The target is large ribosomal subunit protein uL6 from Pseudomonadota.

Target sequence: MSRIGKNPVTIPAGVEVTLNGRDLTVKGSKGTLQFAVPADINTNIEGKEVAFTPRNDAKTTRALWGTTRARVANMVNGVSKGFTRKLQIQGVGYRAAVAGTSLDLQLGFSHPVKMAIPQGLTVQVNDNTEIVITGADKHKIGQFAADVRGVRPPEPYKGKGVRYSDEQVRRKEGKKK

Starting binder: DEEERRQYRAQFRYNYRVFAPYLAGELELTEEIYEELLEIYVEVVRDGGPADLKEAFLEEVRRRYAQQ

Predicted starting complex, target first:
Amino acid sequence: MSRIGKNPVTIPAGVEVTLNGRDLTVKGSKGTLQFAVPADINTNIEGKEVAFTPRNDAKTTRALWGTTRARVANMVNGVSKGFTRKLQIQGVGYRAAVAGTSLDLQLGFSHPVKMAIPQGLTVQVNDNTEIVITGADKHKIGQFAADVRGVRPPEPYKGKGVRYSDEQVRRKEGKKK
Amino acid sequence: DEEERRQYRAQFRYNYRVFAPYLAGELELTEEIYEELLEIYVEVVRDGGPADLKEAFLEEVRRRYAQQ
């Protein structure tokens, strides 16, 4: 815990980190993220590094120290490299499209399913069947991807539905006949 | 109709996580308000819905609650 918080976060080329009071802003080619640094954590930006130190020896402050460093490291990676998750749709007539601020899914229900795209995410649909979710916020991407898959997860016989592109879908043996 | 109602409720359950932060400073988000928002959602998206789902929904919510 304390070793993780002690290590500075390296600021790669193309990433700008600024501090206004306790408000840390991390800007890069993939977006801008903001984070309010806890009051008991000092932040020092010097050269190509951001360092954090605890303001006191309290146990809770040492925990915040480690999580603050980890959070900022993820923010730096997110705005520079970005995070991506891909989903695949399988099934005749199943398809997806981006419509303004929503991902619209045709997955065999009586009406299209409309899923609002969270702020900060970019969704691209390739060939009406591959959903590519990108953004700077790793957790938000993961949550949205899980929600999309949850609309119609892969069924066990033909694998129809929405799956992660790297997901192995176990199918029942002894298909009908 | 029953499956349609179930589908809209499922859709709204997912979409509510996106909408709620924009409304939390404007409305007290109770269970009663949730059901009212669901009904507004259904009206906004019925018949295929708008291209800009978020803006259409938020505009309609603000219109109804501003009138008292």

All structures and binding effects here are computed, not measured.

## Variant 1

The starting binder has no reliable placement on the target. Do V18L, in its first helix, and A51K, in a loop, improve or worsen binding?

Prediction: They improve it, and both are kept. L18 rests against target A116 and P118, while K51 makes no lasting contact. Leucine's longer reach may suit this nonpolar patch.

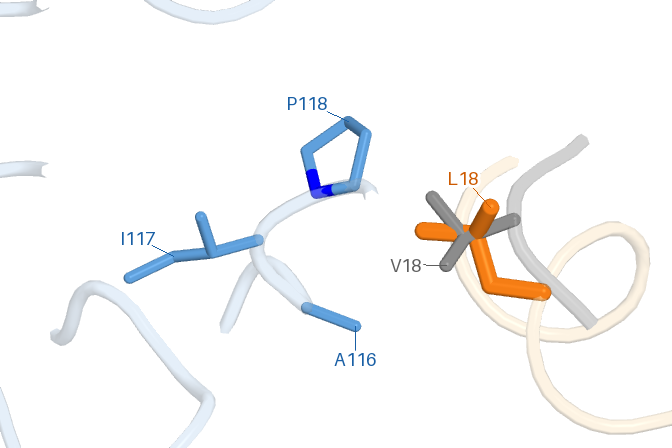
V18L near target A116 and P118, with old side chains gray, new ones orange and target residues blue. Dashes in these pictures mark polar contacts in a single prediction; a bond that most other predictions lack is treated as absent in the text.

## Variant 2

Binder loop residue G49 has no stable partner, and K54, in helix 3, grazes target T101. Do G49A and K54I push affinity up or down?

Prediction: Down. The binder no longer docks convincingly. The sparse contacts do not explain why.

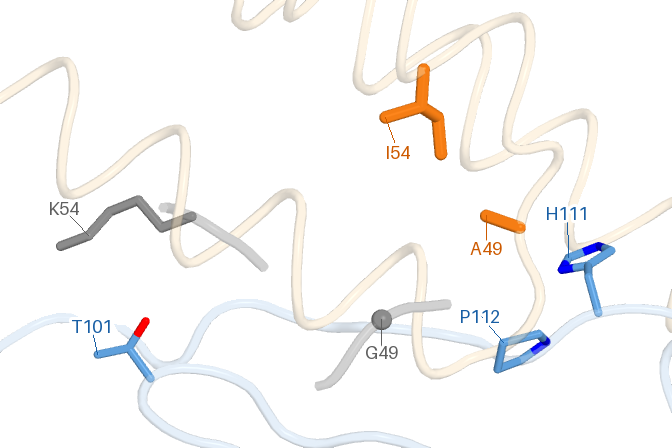
K54I and G49A, overlaid on the earlier pose, near target T101, H111 and P112.

## Variant 3

Binder Q7, in helix 1, lies against target F109 and H111; E60, in helix 3, has no regular contact. Would a Q7L, E60R variant lose grip?

Prediction: No, its grip would tighten, so both carry forward. L7 adds target V113 to those partners, while R60 stays unengaged. A hydrophobic side chain probably suits these rings and the valine.

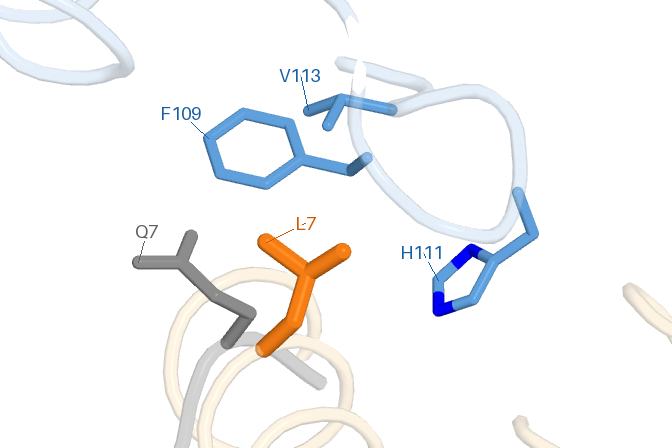
Q7L beside target F109, H111 and V113.

## Variant 4

Binder L7 meets target F109, H111 and V113, whereas nearby A10 has no steady partner. Does L7I with A10R at least match the best design so far?

Prediction: No, it falls far short, without a dependable pose. A bulky, charged arginine may be hard to accommodate here, but neither substitution is tested alone.

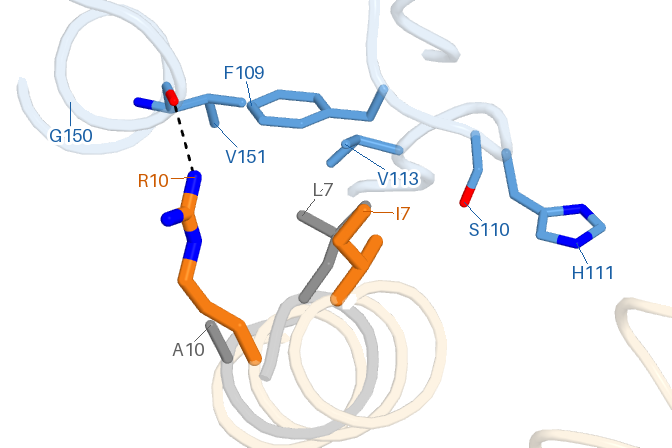
L7I and A10R near target F109, H111, V113 and V151.

## Variant 5

Binder Y41, in helix 2, brushes target K114, and loop residue P50 makes no lasting contact. Before we order Y41F with P50G, does the pair hurt binding?

Prediction: No, it helps, and both are retained. Neither new residue holds the target, so contacts offer no explanation. Glycine might let the loop settle differently.

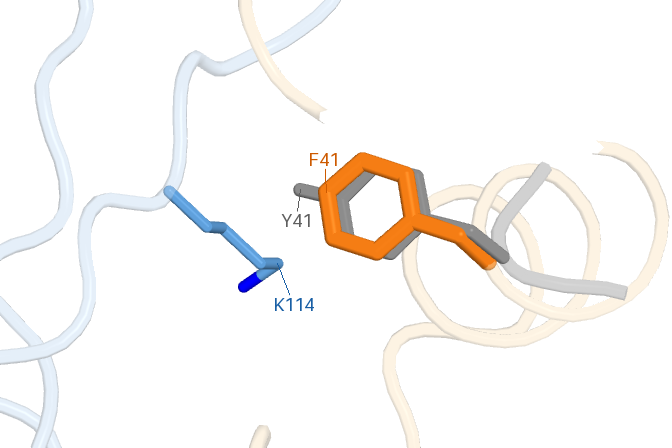
Y41F near target K114.

## Variant 6

In binder helix 1, Q11 touches target V113 and hydrogen-bonds to the K114 backbone. N15 bonds to the backbone of target K114 and A116. Do Q11L and N15K improve or worsen binding?

Prediction: They worsen it greatly, leaving the placement uncertain. Both amides are gone, and losing N15's short-range hold on the backbone may be especially costly.

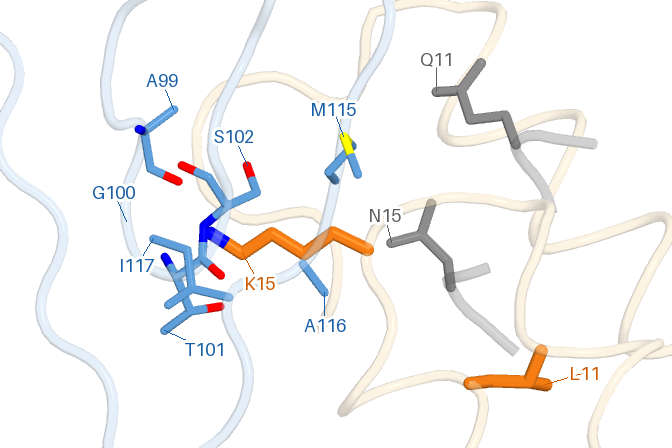
Q11L and N15K, overlaid on the earlier pose, near target T101, M115 and A116.

## Variant 7

Binder L7 contacts target F109 and H111. Y14, also in helix 1, nestles against target M115, A116, F144 and D147 and hydrogen-bonds to the A116 backbone. Which way do L7N and Y14I move affinity?

Prediction: Sharply down, with no trustworthy pose. Asparagine is polar, and isoleucine offers neither a ring nor a side-chain hydrogen bond, so both sites probably suffer.

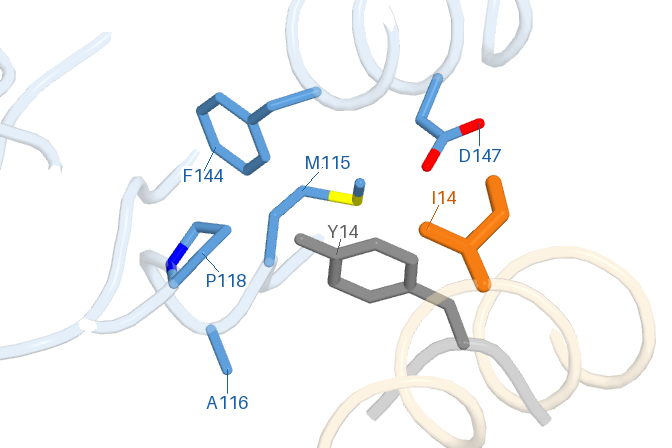
Y14I beside target M115, A116, F144 and D147.

## Variant 8

Binder L7 sits against target F109 and H111, and L18 against A116 and P118. Would L7I with L18F loosen the grip?

Prediction: Yes, it would loosen. I7 keeps only F109, while F18 retains leucine's partners. Binder E4 gains a hydrogen bond to target S110, but binder F19 and V45 lose target A116 and K114, respectively. The larger ring may displace its neighbours.

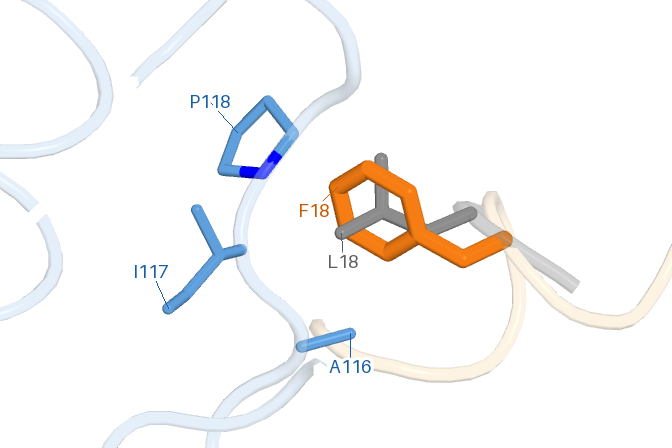
L18F beside target A116 and P118.

## Variant 9

Binder Y8, in helix 1, leans on target H111. Loop residue D52 touches target T101 and hydrogen-bonds to its side chain and backbone. Is Y8K with D52S at least as good as the best design so far?

Prediction: No, it falls short. K8 still meets H111, but S52 only skims T101, and binder L53 loses target S102. Serine is probably too short to replace aspartate, and a new bond from binder E4 to target S110 does not compensate.

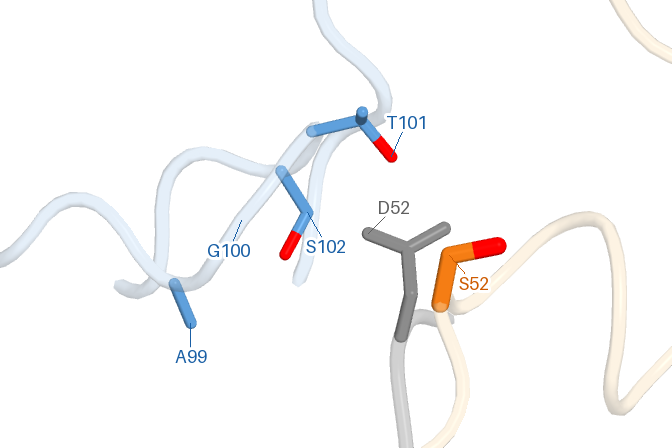
D52S near target T101 and S102.

## Variant 10

Binder Y14 spans target M115, A116, F144 and D147, while K54 lightly touches T101. Would Y14A with K54N hurt binding?

Prediction: Yes, binding suffers badly, and no convincing pose remains. Alanine presumably leaves the ring's space empty, although K54N may contribute.

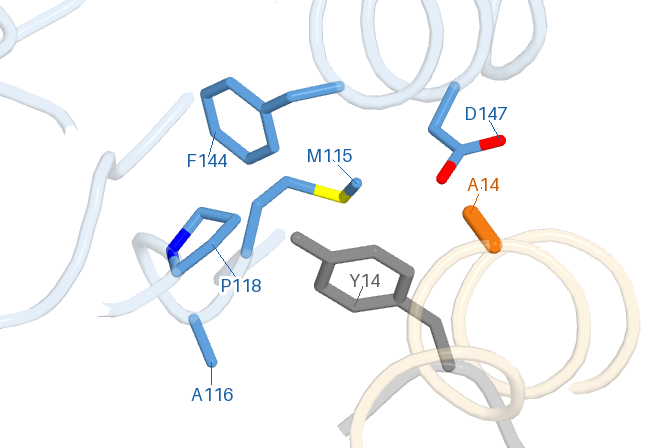
Y14A near target M115, A116, F144 and D147.

## Variant 11

Binder L7 contacts target F109 and H111; Q11 meets V113 and bonds to the K114 backbone. Do L7I and Q11A improve or worsen binding?

Prediction: They improve it, and both are adopted. I7 lies against target F109, V113 and R152, while A11 just brushes V113 and K114. Binder E3 forms a salt bridge with target R152, binder E4 reaches target F109, and binder Y8 bonds to the target's H111 backbone, though binder D52 loses its bond to the T101 backbone.

Small alanine may let the helix seat better. L7I also appeared in two losing pairs, so its value may depend on its neighbours.

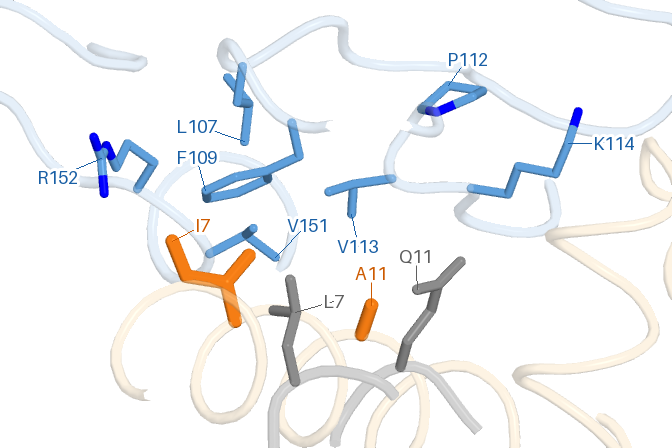
L7I and Q11A near target F109, V113, K114 and R152.

## Variant 12

Binder L18 rests on target A116, and G49 now grazes K114. Do L18V and G49A send affinity up or down?

Prediction: Far down. V18 still touches A116, but A49 loses its contact. Binder E4 gains hydrogen bonds to target S110, while binder I7 loses target R152 and binder L53 its backbone bond to target T101. Shorter valine or a stiffer loop could be unsettling the fit.

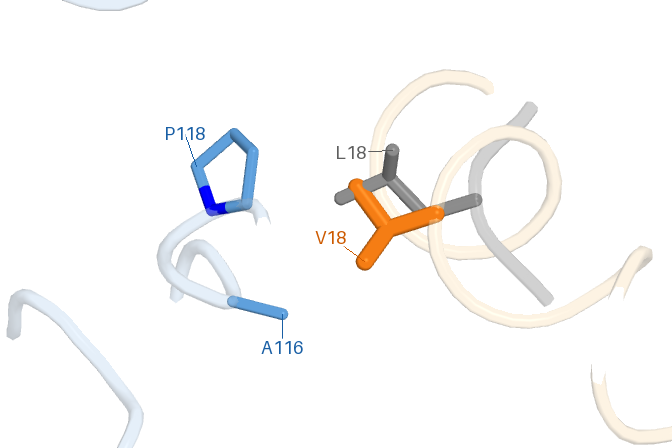
L18V near target A116 and P118.

## Variant 13

Binder Y14 covers target M115, A116, F144 and D147, with L18 also on A116. Would a Y14G, L18V variant lose grip?

Prediction: Yes, a great deal. G14 scarcely reaches M115 and D147, and the binder shifts. V18 touches A116 and P118, but binder E4 and Y8 lose contacts with target F109, H111 and V113. Glycine likely removes an anchor and weakens the helix.

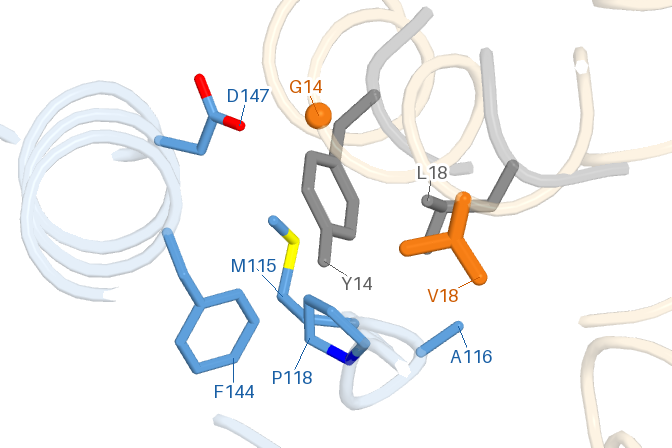
Y14G and L18V near target M115, A116, P118 and D147.

## Variant 14

Binder L18 contacts target A116, and F41 skims K114. Does L18V with F41Y measure up to the best design so far?

Prediction: No, it falls far short. V18 keeps A116, and binder Y41, Y8 and D52 gain hydrogen bonds to the target backbone at K114, P112 and T101, respectively. Binder L53 loses its bond to T101. These contacts hardly explain the drop, but every return to V18 has fared badly, which casts suspicion on valine.

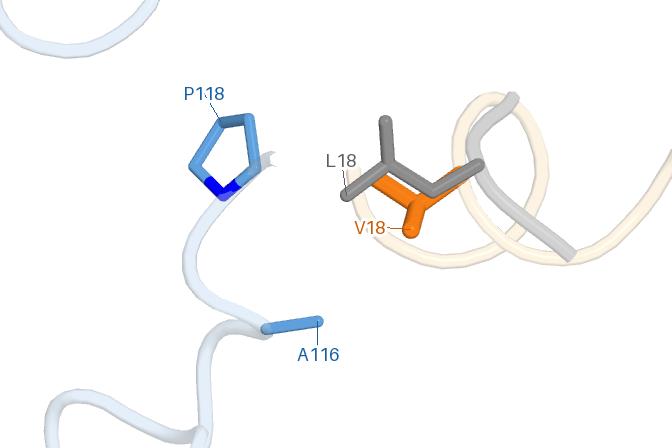
L18V beside target A116 and P118.

## Variant 15

Binder Y14 bonds to the target's A116 backbone amid M115, F144 and D147, and L18 lies on A116. Do Y14H and L18M hurt binding?

Prediction: No, they are essentially neutral, and the best design so far stands. H14 keeps the backbone bond, touches M115, P118, F144 and D147, and adds a hydrogen bond to D147. M18 meets A116 and P118. A polar ring and a flexible hydrophobic chain seem able to fill the same roles.

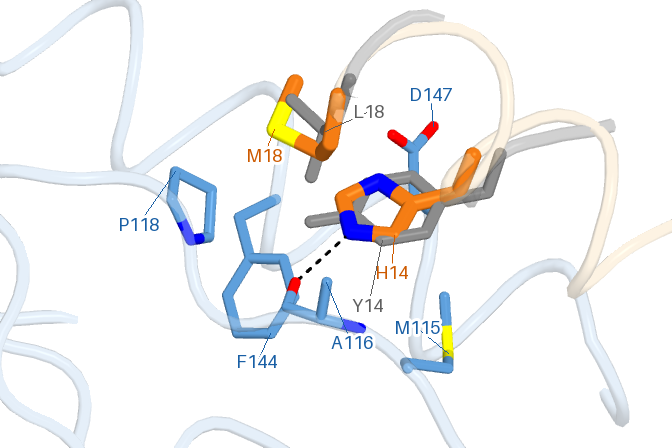
Y14H and L18M near target M115, A116, P118, F144 and D147.

## Variant 16

Binder A11 brushes target V113 and K114. L53, in helix 3, contacts target S102, K114 and A116, and its backbone bonds to T101. Do A11E and L53M improve or worsen binding?

Prediction: They worsen it. E11 presses against V113 and K114 and hydrogen-bonds to H111 and the K114 backbone, but M53 loses T101 and S102. Binder E3 and I7 lose target R152, and binder E4 trades target F109 for S110. The larger glutamate may undo the helix's seating.

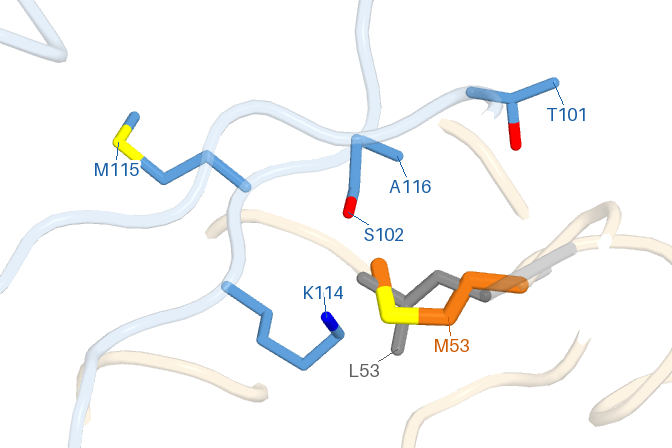
L53M near target T101, S102, K114 and A116.

## What the predictions favor

Variant 11 is the best overall, with a confidently modelled interface and far better predicted binding than the start. It carries Q7I, Q11A, V18L, Y41F, P50G, A51K and E60R.

Final binder: DEEERRIYRAAFRYNYRLFAPYLAGELELTEEIYEELLEIFVEVVRDGGGKDLKEAFLERVRRRYAQQ

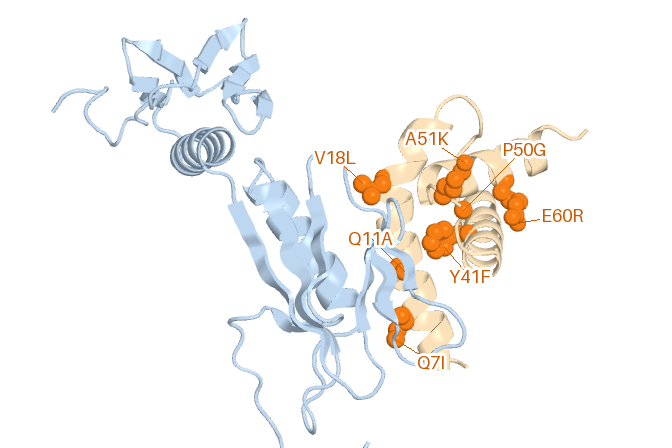
The final complex, with the target pale blue, the binder pale orange and side chains that differ from the start as orange spheres.

Binder helix 1 carries most of the interface. The predictions favor a hydrophobic residue at 7 against target F109 and V113, small alanine at 11, and a hydrogen-bonding ring, tyrosine or histidine, at 14 beside target M115, F144 and D147. They also favor N15 against the target backbone, and leucine or perhaps methionine at 18 on target A116.

Around this core, binder Y8 bonds to the target's H111 backbone, and binder E3 and R17 form salt bridges with target R152 and D147, respectively. Binder D52 and L53 hold the region around target T101.

Because substitutions came in pairs, individual blame is uncertain. Still, the predictions argue against removing the ring at binder position 14, placing valine or phenylalanine at 18, replacing G49 with alanine, or adding hydrogen bonds at the expense of the existing fit.